Designing a minibinder for the UPF0260 protein CMJ17_18230

How does a small protein hold on to a surface that is both acidic and greasy? Our site on CMJ17_18230, a UPF0260 protein from Pseudomonadota, sets aromatic rings among carboxylates, beside the edge of a strand. Covering the rings is generally favorable, but polar groups that lose their water need new partners. The structures and binding effects we discuss all come from computation, and none has been measured.

Here is the target: MSRHKPFWRAKSLEQMTAQEWESLCDGCGLCCLVRFEDEDSGQVIPTRVHCRLFDPETCACSNYAERRKHVPDCIKLTPGNIAKLPWMPLSCAYRRLHEGKDLPAWHPLVTGDPESVHEAGVSIRGQTLNEDELADPEDAWSYAAWDLLEDRSGD

And here is the starting binder, 88 residues long: NREKEKEEIKKELEEAIEKADKKGALELVEKYSYLLPKHYEYLIRLLKNKKPFKFKIIFPHGTIKREVKTNKQLLKFIYKIVKSELNQ

Predicted structure:
């Protein structure tokens, strides 16, 4: 039985190593989706259309390390910019820890199982269309997915 | 049955688009609200709003801005949202 706090309870986001920081990603895939933003209300509506670098089978970026060379508007999460990204899923570990919450019970760091995010029904694995299959960018509206705004933390 | 009702609202919205009939579209969304539980409040807000509507399409490779100025454009936008929910 462990007598040590795991790093996400013991450290502030600023104190984490790069490896600890990257391990917080649960693999849900939601950050790689095309989104609509209503400029008047600020409401963001995700779609089931994924970034051209996203691999729908692994539910991960196919070239994460160099992604910004190919998709320059892909955001790099930092402790300083989390509060400025209202589109982050309510279940996202980065958002939850920033808000003083713990990891969801299904988080891979908690379960020891990378499949737990998918088994919990949180991820988009197998549910999305590649943006390169759209003939017109506005056709992404046919894939609007309001259900992805729901809190899937299980709290 | 639900599938016949889904086809009916799609057909009636297509007719509303052709006529640019914003009031008729509002009545349709209200009539079929039980088919649209996820989008209902947003659709009603858009259909009652009198101002031009602006939105962004946010791709990781670049953001595209759009503006909806006419009733016909708004109804085409509404139709895409309705189709999306009915197919989920």
């Amino acid at each position: 039985m462990s007598r040590h706090k795991p790093f996400w309870r013991a450290k502030s986001l600023e104190q984490m190593t790069a490896q600890e920081w990257e391990s917080l990603c649960d693999g849900c895939g939601l950050c790689c989706l095309v989104r609509f933003e209503d400029e008047d209300s600020g409401q963001v509506i995700p779609t089931r259309v994924h970034c051209r670098l996203f691999d729908p089978e692994t539910c991960a970026c196919s070239n994460y390390a160099e992604r910004r060379k190919h998709v320059p508007d892909c955001i790099k999460l930092t402790p300083g910019n989390i509060a400025k990204l209202p589109w982050m899923p309510l279940s996202c570990a980065y958002r939850r820890l920033h808000e003083g919450k713990d990891l969801p019970a299904w988080h891979p760091l908690v379960t020891g199982d990378p499949e737990s995010v998918h088994e919990a029904g949180v991820s988009i694995r197998g549910q999305t269309l590649n943006e390169d299959e759209l003939a017109d960018p506005e056709d992404a509206w046919s894939y609007a997915a309001w259900d992805l705004l729901e809190d899937r933390s299980g709290d | 049955n639900r599938e016949k009702e889904k086809e009916e609202i799609k057909k009636e919205l297509e007719e509303a688009i052709e006529k640019a009939d914003k009031k008729g579209a509002l009545e349709l969304v209200e009539k079929y609200s039980y088919l649209l539980p996820k989008h209902y409040e947003y659709l009603i807000r858009l259909l009652k709003n009198k101002k031009p509507f602006k939105f962004k399409i946010i791709f990781p490779h670049g953001t595209i801005k759009r503006e909806v100025k006419t009733n016909k454009q708004l109804l085409k936008f509404i139709y895409k949202i309705v189709k999306s929910e009915l197919n989920q």

The binder's first strand pairs with the target's backbone at R35, E37 and E39, while its third and fourth helices meet the target's W146 and W141. Each round edits the best variant so far, which we call the working design, and is compared with it.

We begin with H39L/K54N, which is predicted to be neutral for binding. In the third helix, leucine gives up histidine's hydrogen bond to the target's W146 but still rests against it. In the first strand, asparagine keeps the backbone hydrogen bond to the target's E39, which needs no particular side chain. We stay with the starting design.

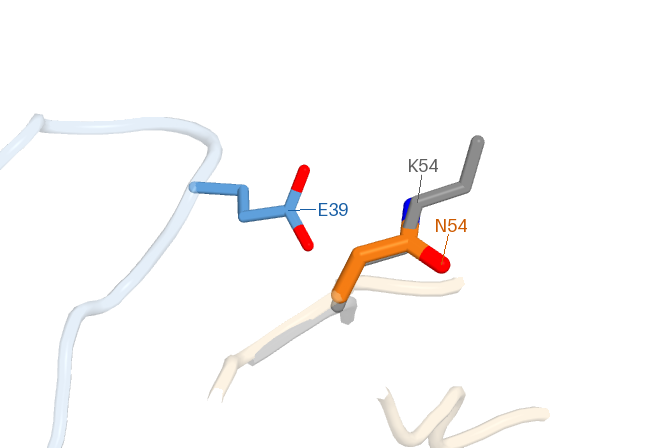
K54N is shown beside the target's E39, with the old side chain gray, the new one orange and the target blue. Throughout, dashed lines are the polar contacts of just the one model drawn; a bond that most other predictions lack is treated as absent in the text.

Engineered into the working design, H39Y/F59V greatly loosens predicted binding. Tyrosine touches the target's W146 without the hydrogen bond. In the first strand, F59 spans the target's V34, E131, L134 and P137, whereas valine reaches only V34, and the binder's neighboring P60 loses contacts too. The missing ring is a plausible cause, though this round cannot separate the edits. We keep neither.

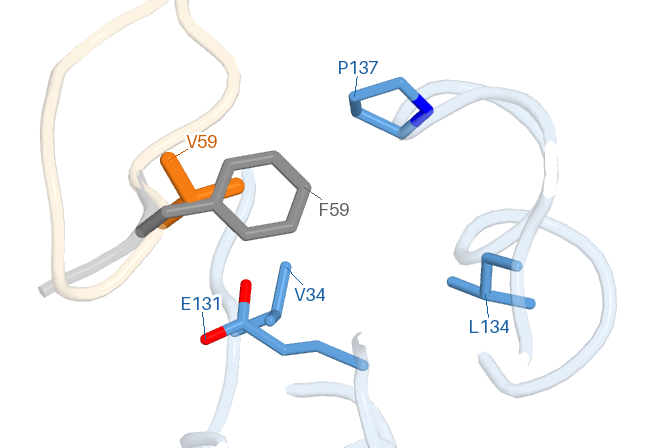
F59V is shown with the target's V34, E131, L134 and P137.

Where K38Q is made, computed affinity is preserved. This loop lysine only grazes the target's W146 and D147. Glutamine settles against W146 without evident benefit, so the working design stands.

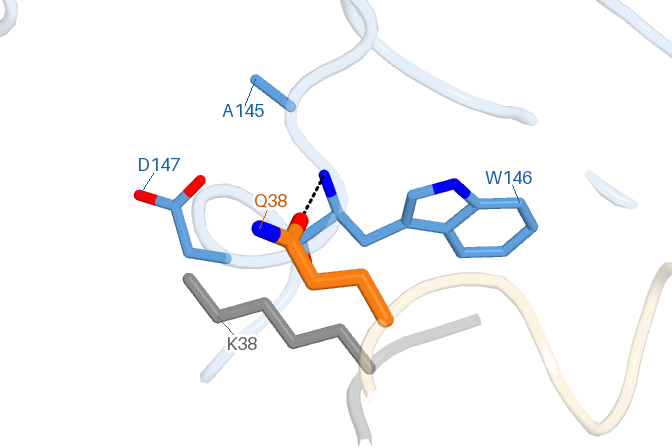
K38Q appears beside the target's A145, W146 and D147.

H61G/K80L leaves us with a binder predicted to be about as good. Glycine removes the loop histidine's contact with the target's R52 and its hydrogen bond to E131. In the fourth helix, leucine loses a salt bridge to the target's D139 and a hydrogen bond to the E138 backbone, but lies against W141 and S142. Those polar links appear dispensable, or their loss is offset. Neither edit goes forward.

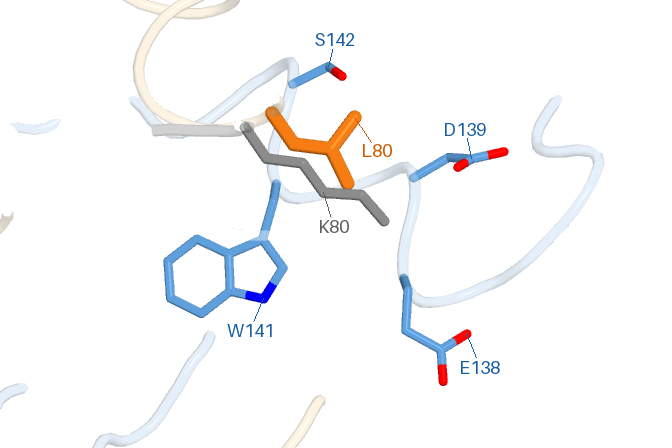
K80L is shown with the target's E138, D139, W141 and S142.

In the K65N/Q88M variant, modelled recognition roughly equals that of the working design. Position 65, in the second strand, hardly reaches the target's E39 either way. At the binder's tip, methionine forfeits glutamine's hydrogen bond to the backbone of the target's A144. We leave both edits behind.

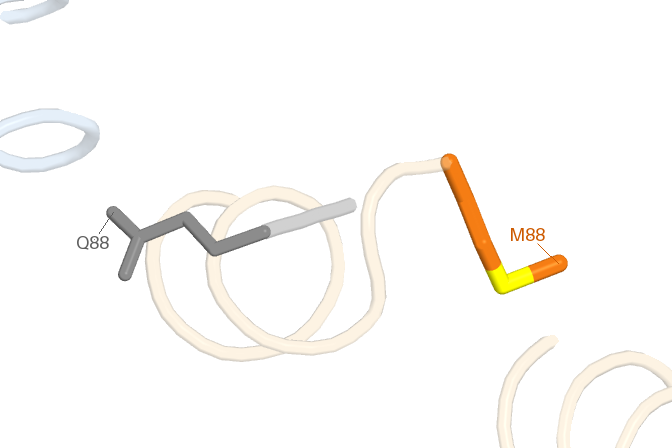
Q88M is shown with the old binder laid onto the new pose and no target residue near enough to draw.

The next round, K38M/V68A, is predicted to be beneficial for binding. Methionine lays its flexible, nonpolar chain against the target's W146, while position 68, in the second strand, has no lasting target contact before or after. Elsewhere, the binder's N49 and K51 engage the target's D40, and its F53 meets the target's W141. Methionine may suit the indole better than glutamine does, but alanine could act through the fold, so we credit the pair. This becomes the working design.

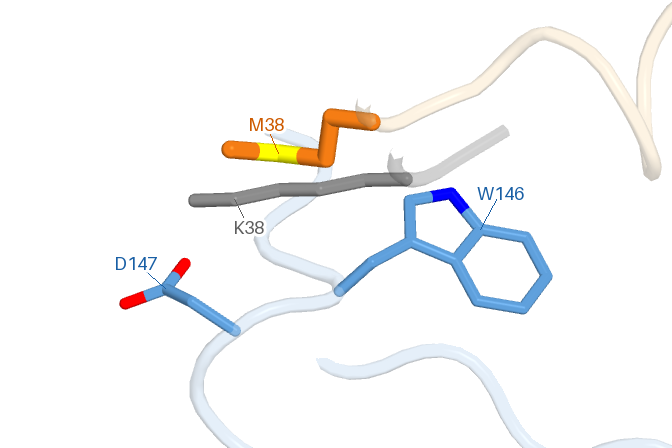
K38M appears beside the target's W146 and D147.

Built into that design, F77V greatly tightens predicted binding. In the fourth helix, phenylalanine touches the target's E138 and W141, and valine retains only W141. Other binder residues gain contacts, however: M38 with the target's D147, Y42 with its D38 and F55 with its E138, although N49 and S84 lose hydrogen bonds. Perhaps a compact hydrophobic group lets the surrounding surfaces seat better. We carry V77 forward.

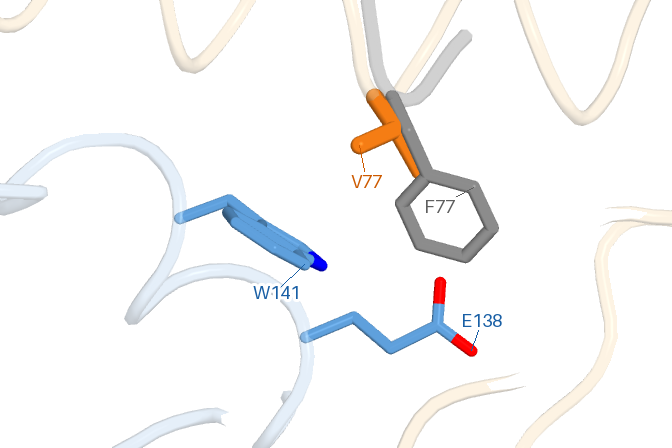
F77V is shown with the target's E138 and W141.

With K65Y, expected affinity is preserved. Tyrosine, like lysine, merely brushes the target's E39 from the second strand, so the ring seems to have little to cover. We keep lysine.

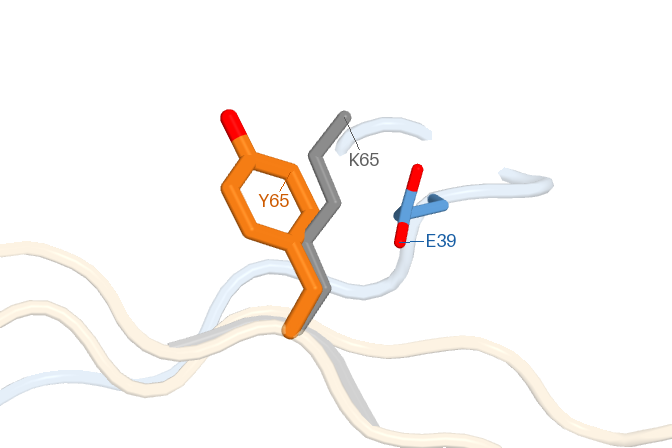
K65Y appears near the target's E39.

K56Q gives an equally good binder in the prediction. Glutamine loses lysine's packing against the target's E37 and E39, but the backbone hydrogen bond to E37 survives. Strand pairing probably matters more here than the positive charge. The working design is unchanged.

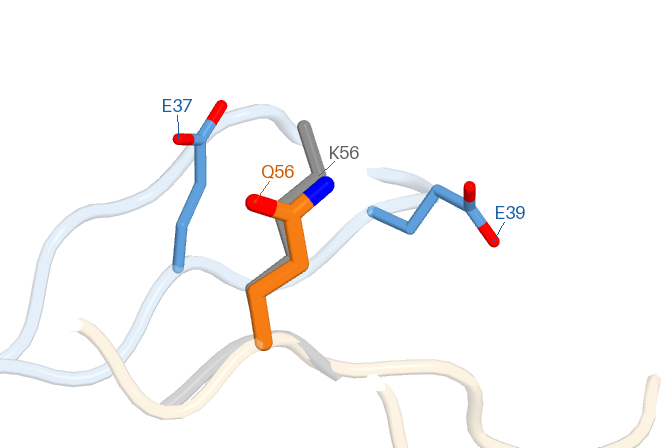
K56Q is shown with the target's E37 and E39.

In the variant with F59V alone, modelled recognition is poorer than in the working design. Valine again holds the target's V34 but loses E131, L134 and P137, and the binder's P60 again loses its backbone hydrogen bond to the target's D73. With the edit isolated, we can infer that the large ring both covers this patch and helps position the following loop. F59 stays.

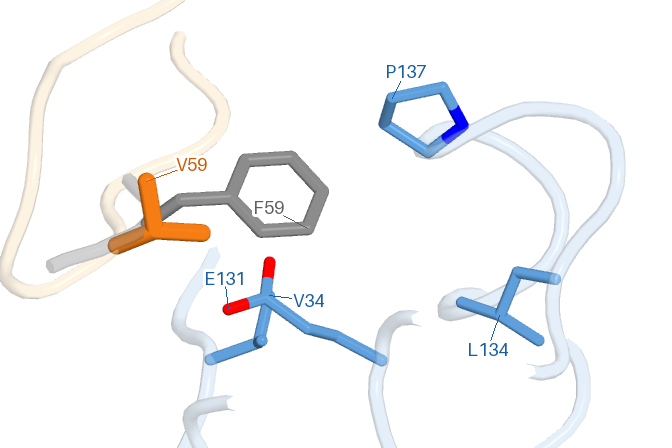
F59V appears among the target's V34, E131, L134 and P137.

For predicted binding, I58F/H61S is neutral. In the first strand, phenylalanine preserves the pairing and packing with the target's R35 and also reaches E37. Serine keeps the loop's hydrogen bond to the target's E131 but lets go of R52 and V71. These changes may cancel or may each matter little, and we adopt neither.

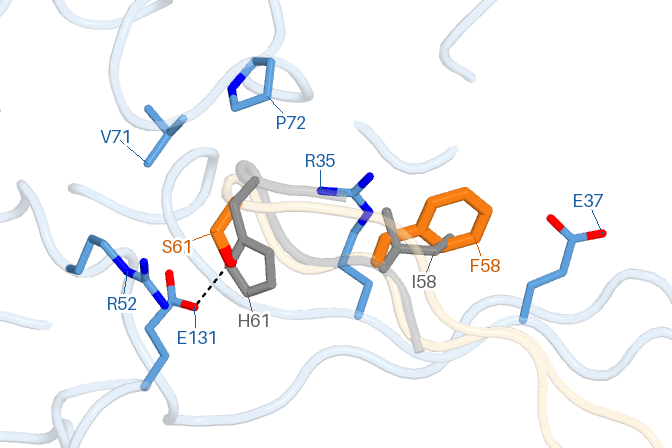
I58F and H61S are shown with the target's R35, E37, R52, V71, P72 and E131.

Introduced together, Y42N/V77S sharply loosens computed binding. From the third helix, Y42 hydrogen-bonds to the target's D38 and nestles against I45, W141 and W146, whereas asparagine retains only W146. Serine at 77 scarcely reaches the target's W141. The pose shifts, and the binder's M38 and F53 lose their tryptophan contacts. Small polar groups probably cover this aromatic surface poorly, though we cannot divide the loss between them. Both edits are dropped.

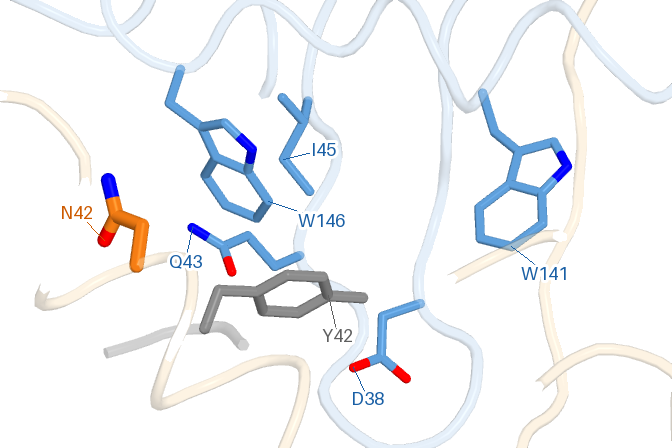
Y42N is shown with the target's D38, Q43, I45, W141 and W146.

Where L46A/K80R is made, predicted affinity slips. Arginine keeps the salt bridge to the target's D139 and adds a hydrogen bond to the E138 backbone, while alanine, in the third helix, loses only a glancing contact with the target's D38. These direct contacts hardly explain the result. The binder's Y42 does lose touch with the target's W141, so L46 may support it, but arginine could also be responsible. We retain the working design.

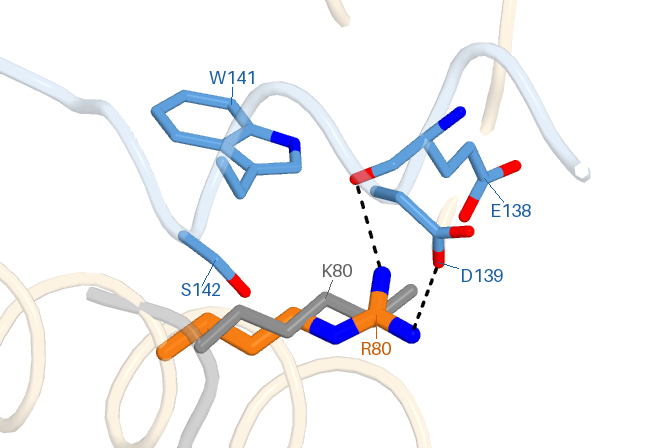
K80R appears with the target's E138, D139, W141 and S142.

P60V leaves a binder that is expected to be weaker. The loop proline sits against the target's C51, V71 and C74, with backbone hydrogen bonds to D73 and C74. Valine touches the target's C32, C51 and C74, but those bonds disappear. Proline's constrained ring likely holds the backbone in the shape they require, and it stays.

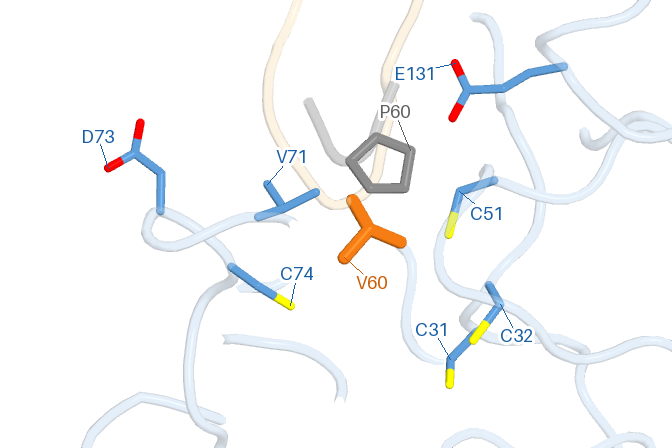
P60V is shown with the target's C31, C32, C51, V71, D73, C74 and E131.

In the S84I variant, computed recognition about matches the working design. In the fourth helix, serine touches the target's S142 and Y143 and hydrogen-bonds to the A144 backbone. Isoleucine instead leans on the target's S142 and A144, apparently an even trade, and is not kept.

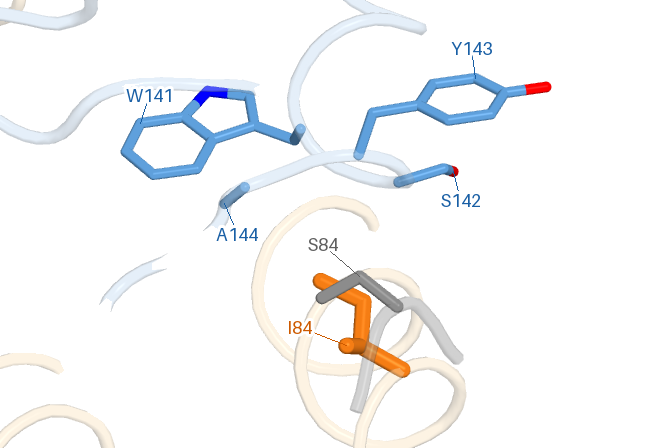
S84I appears beside the target's W141, S142, Y143 and A144.

The best design overall therefore carries K38M/V68A/F77V, and it is predicted to bind far better than the start, with a confidently modelled interface.

Its sequence is: NREKEKEEIKKELEEAIEKADKKGALELVEKYSYLLPMHYEYLIRLLKNKKPFKFKIIFPHGTIKREAKTNKQLLKVIYKIVKSELNQ

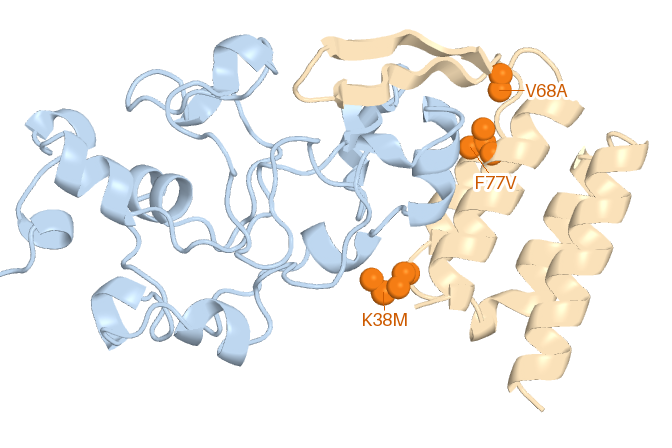
The whole complex shows the target in pale blue and the binder in pale orange, with the side chains from K38M/V68A/F77V as orange spheres.

So what does this target want? The predictions favor a binder strand paired through its backbone at positions 54, 56 and 58, followed by a large ring at 59 and proline at 60. Around the target's W141 and W146, they favor a compact hydrophobic residue at binder position 77. On the evidence of paired edits, they also favor tyrosine at 42, methionine at 38 with alanine at 68, and leucine at 46 with lysine at 80.

The side chains at binder positions 54, 56, 58, 61, 65, 84 and 88 appear tolerant of the edits tried. What the predictions discourage is shrinking 59, replacing the proline at 60, putting a bulky ring at 77, or making 42 and 77 both small and polar.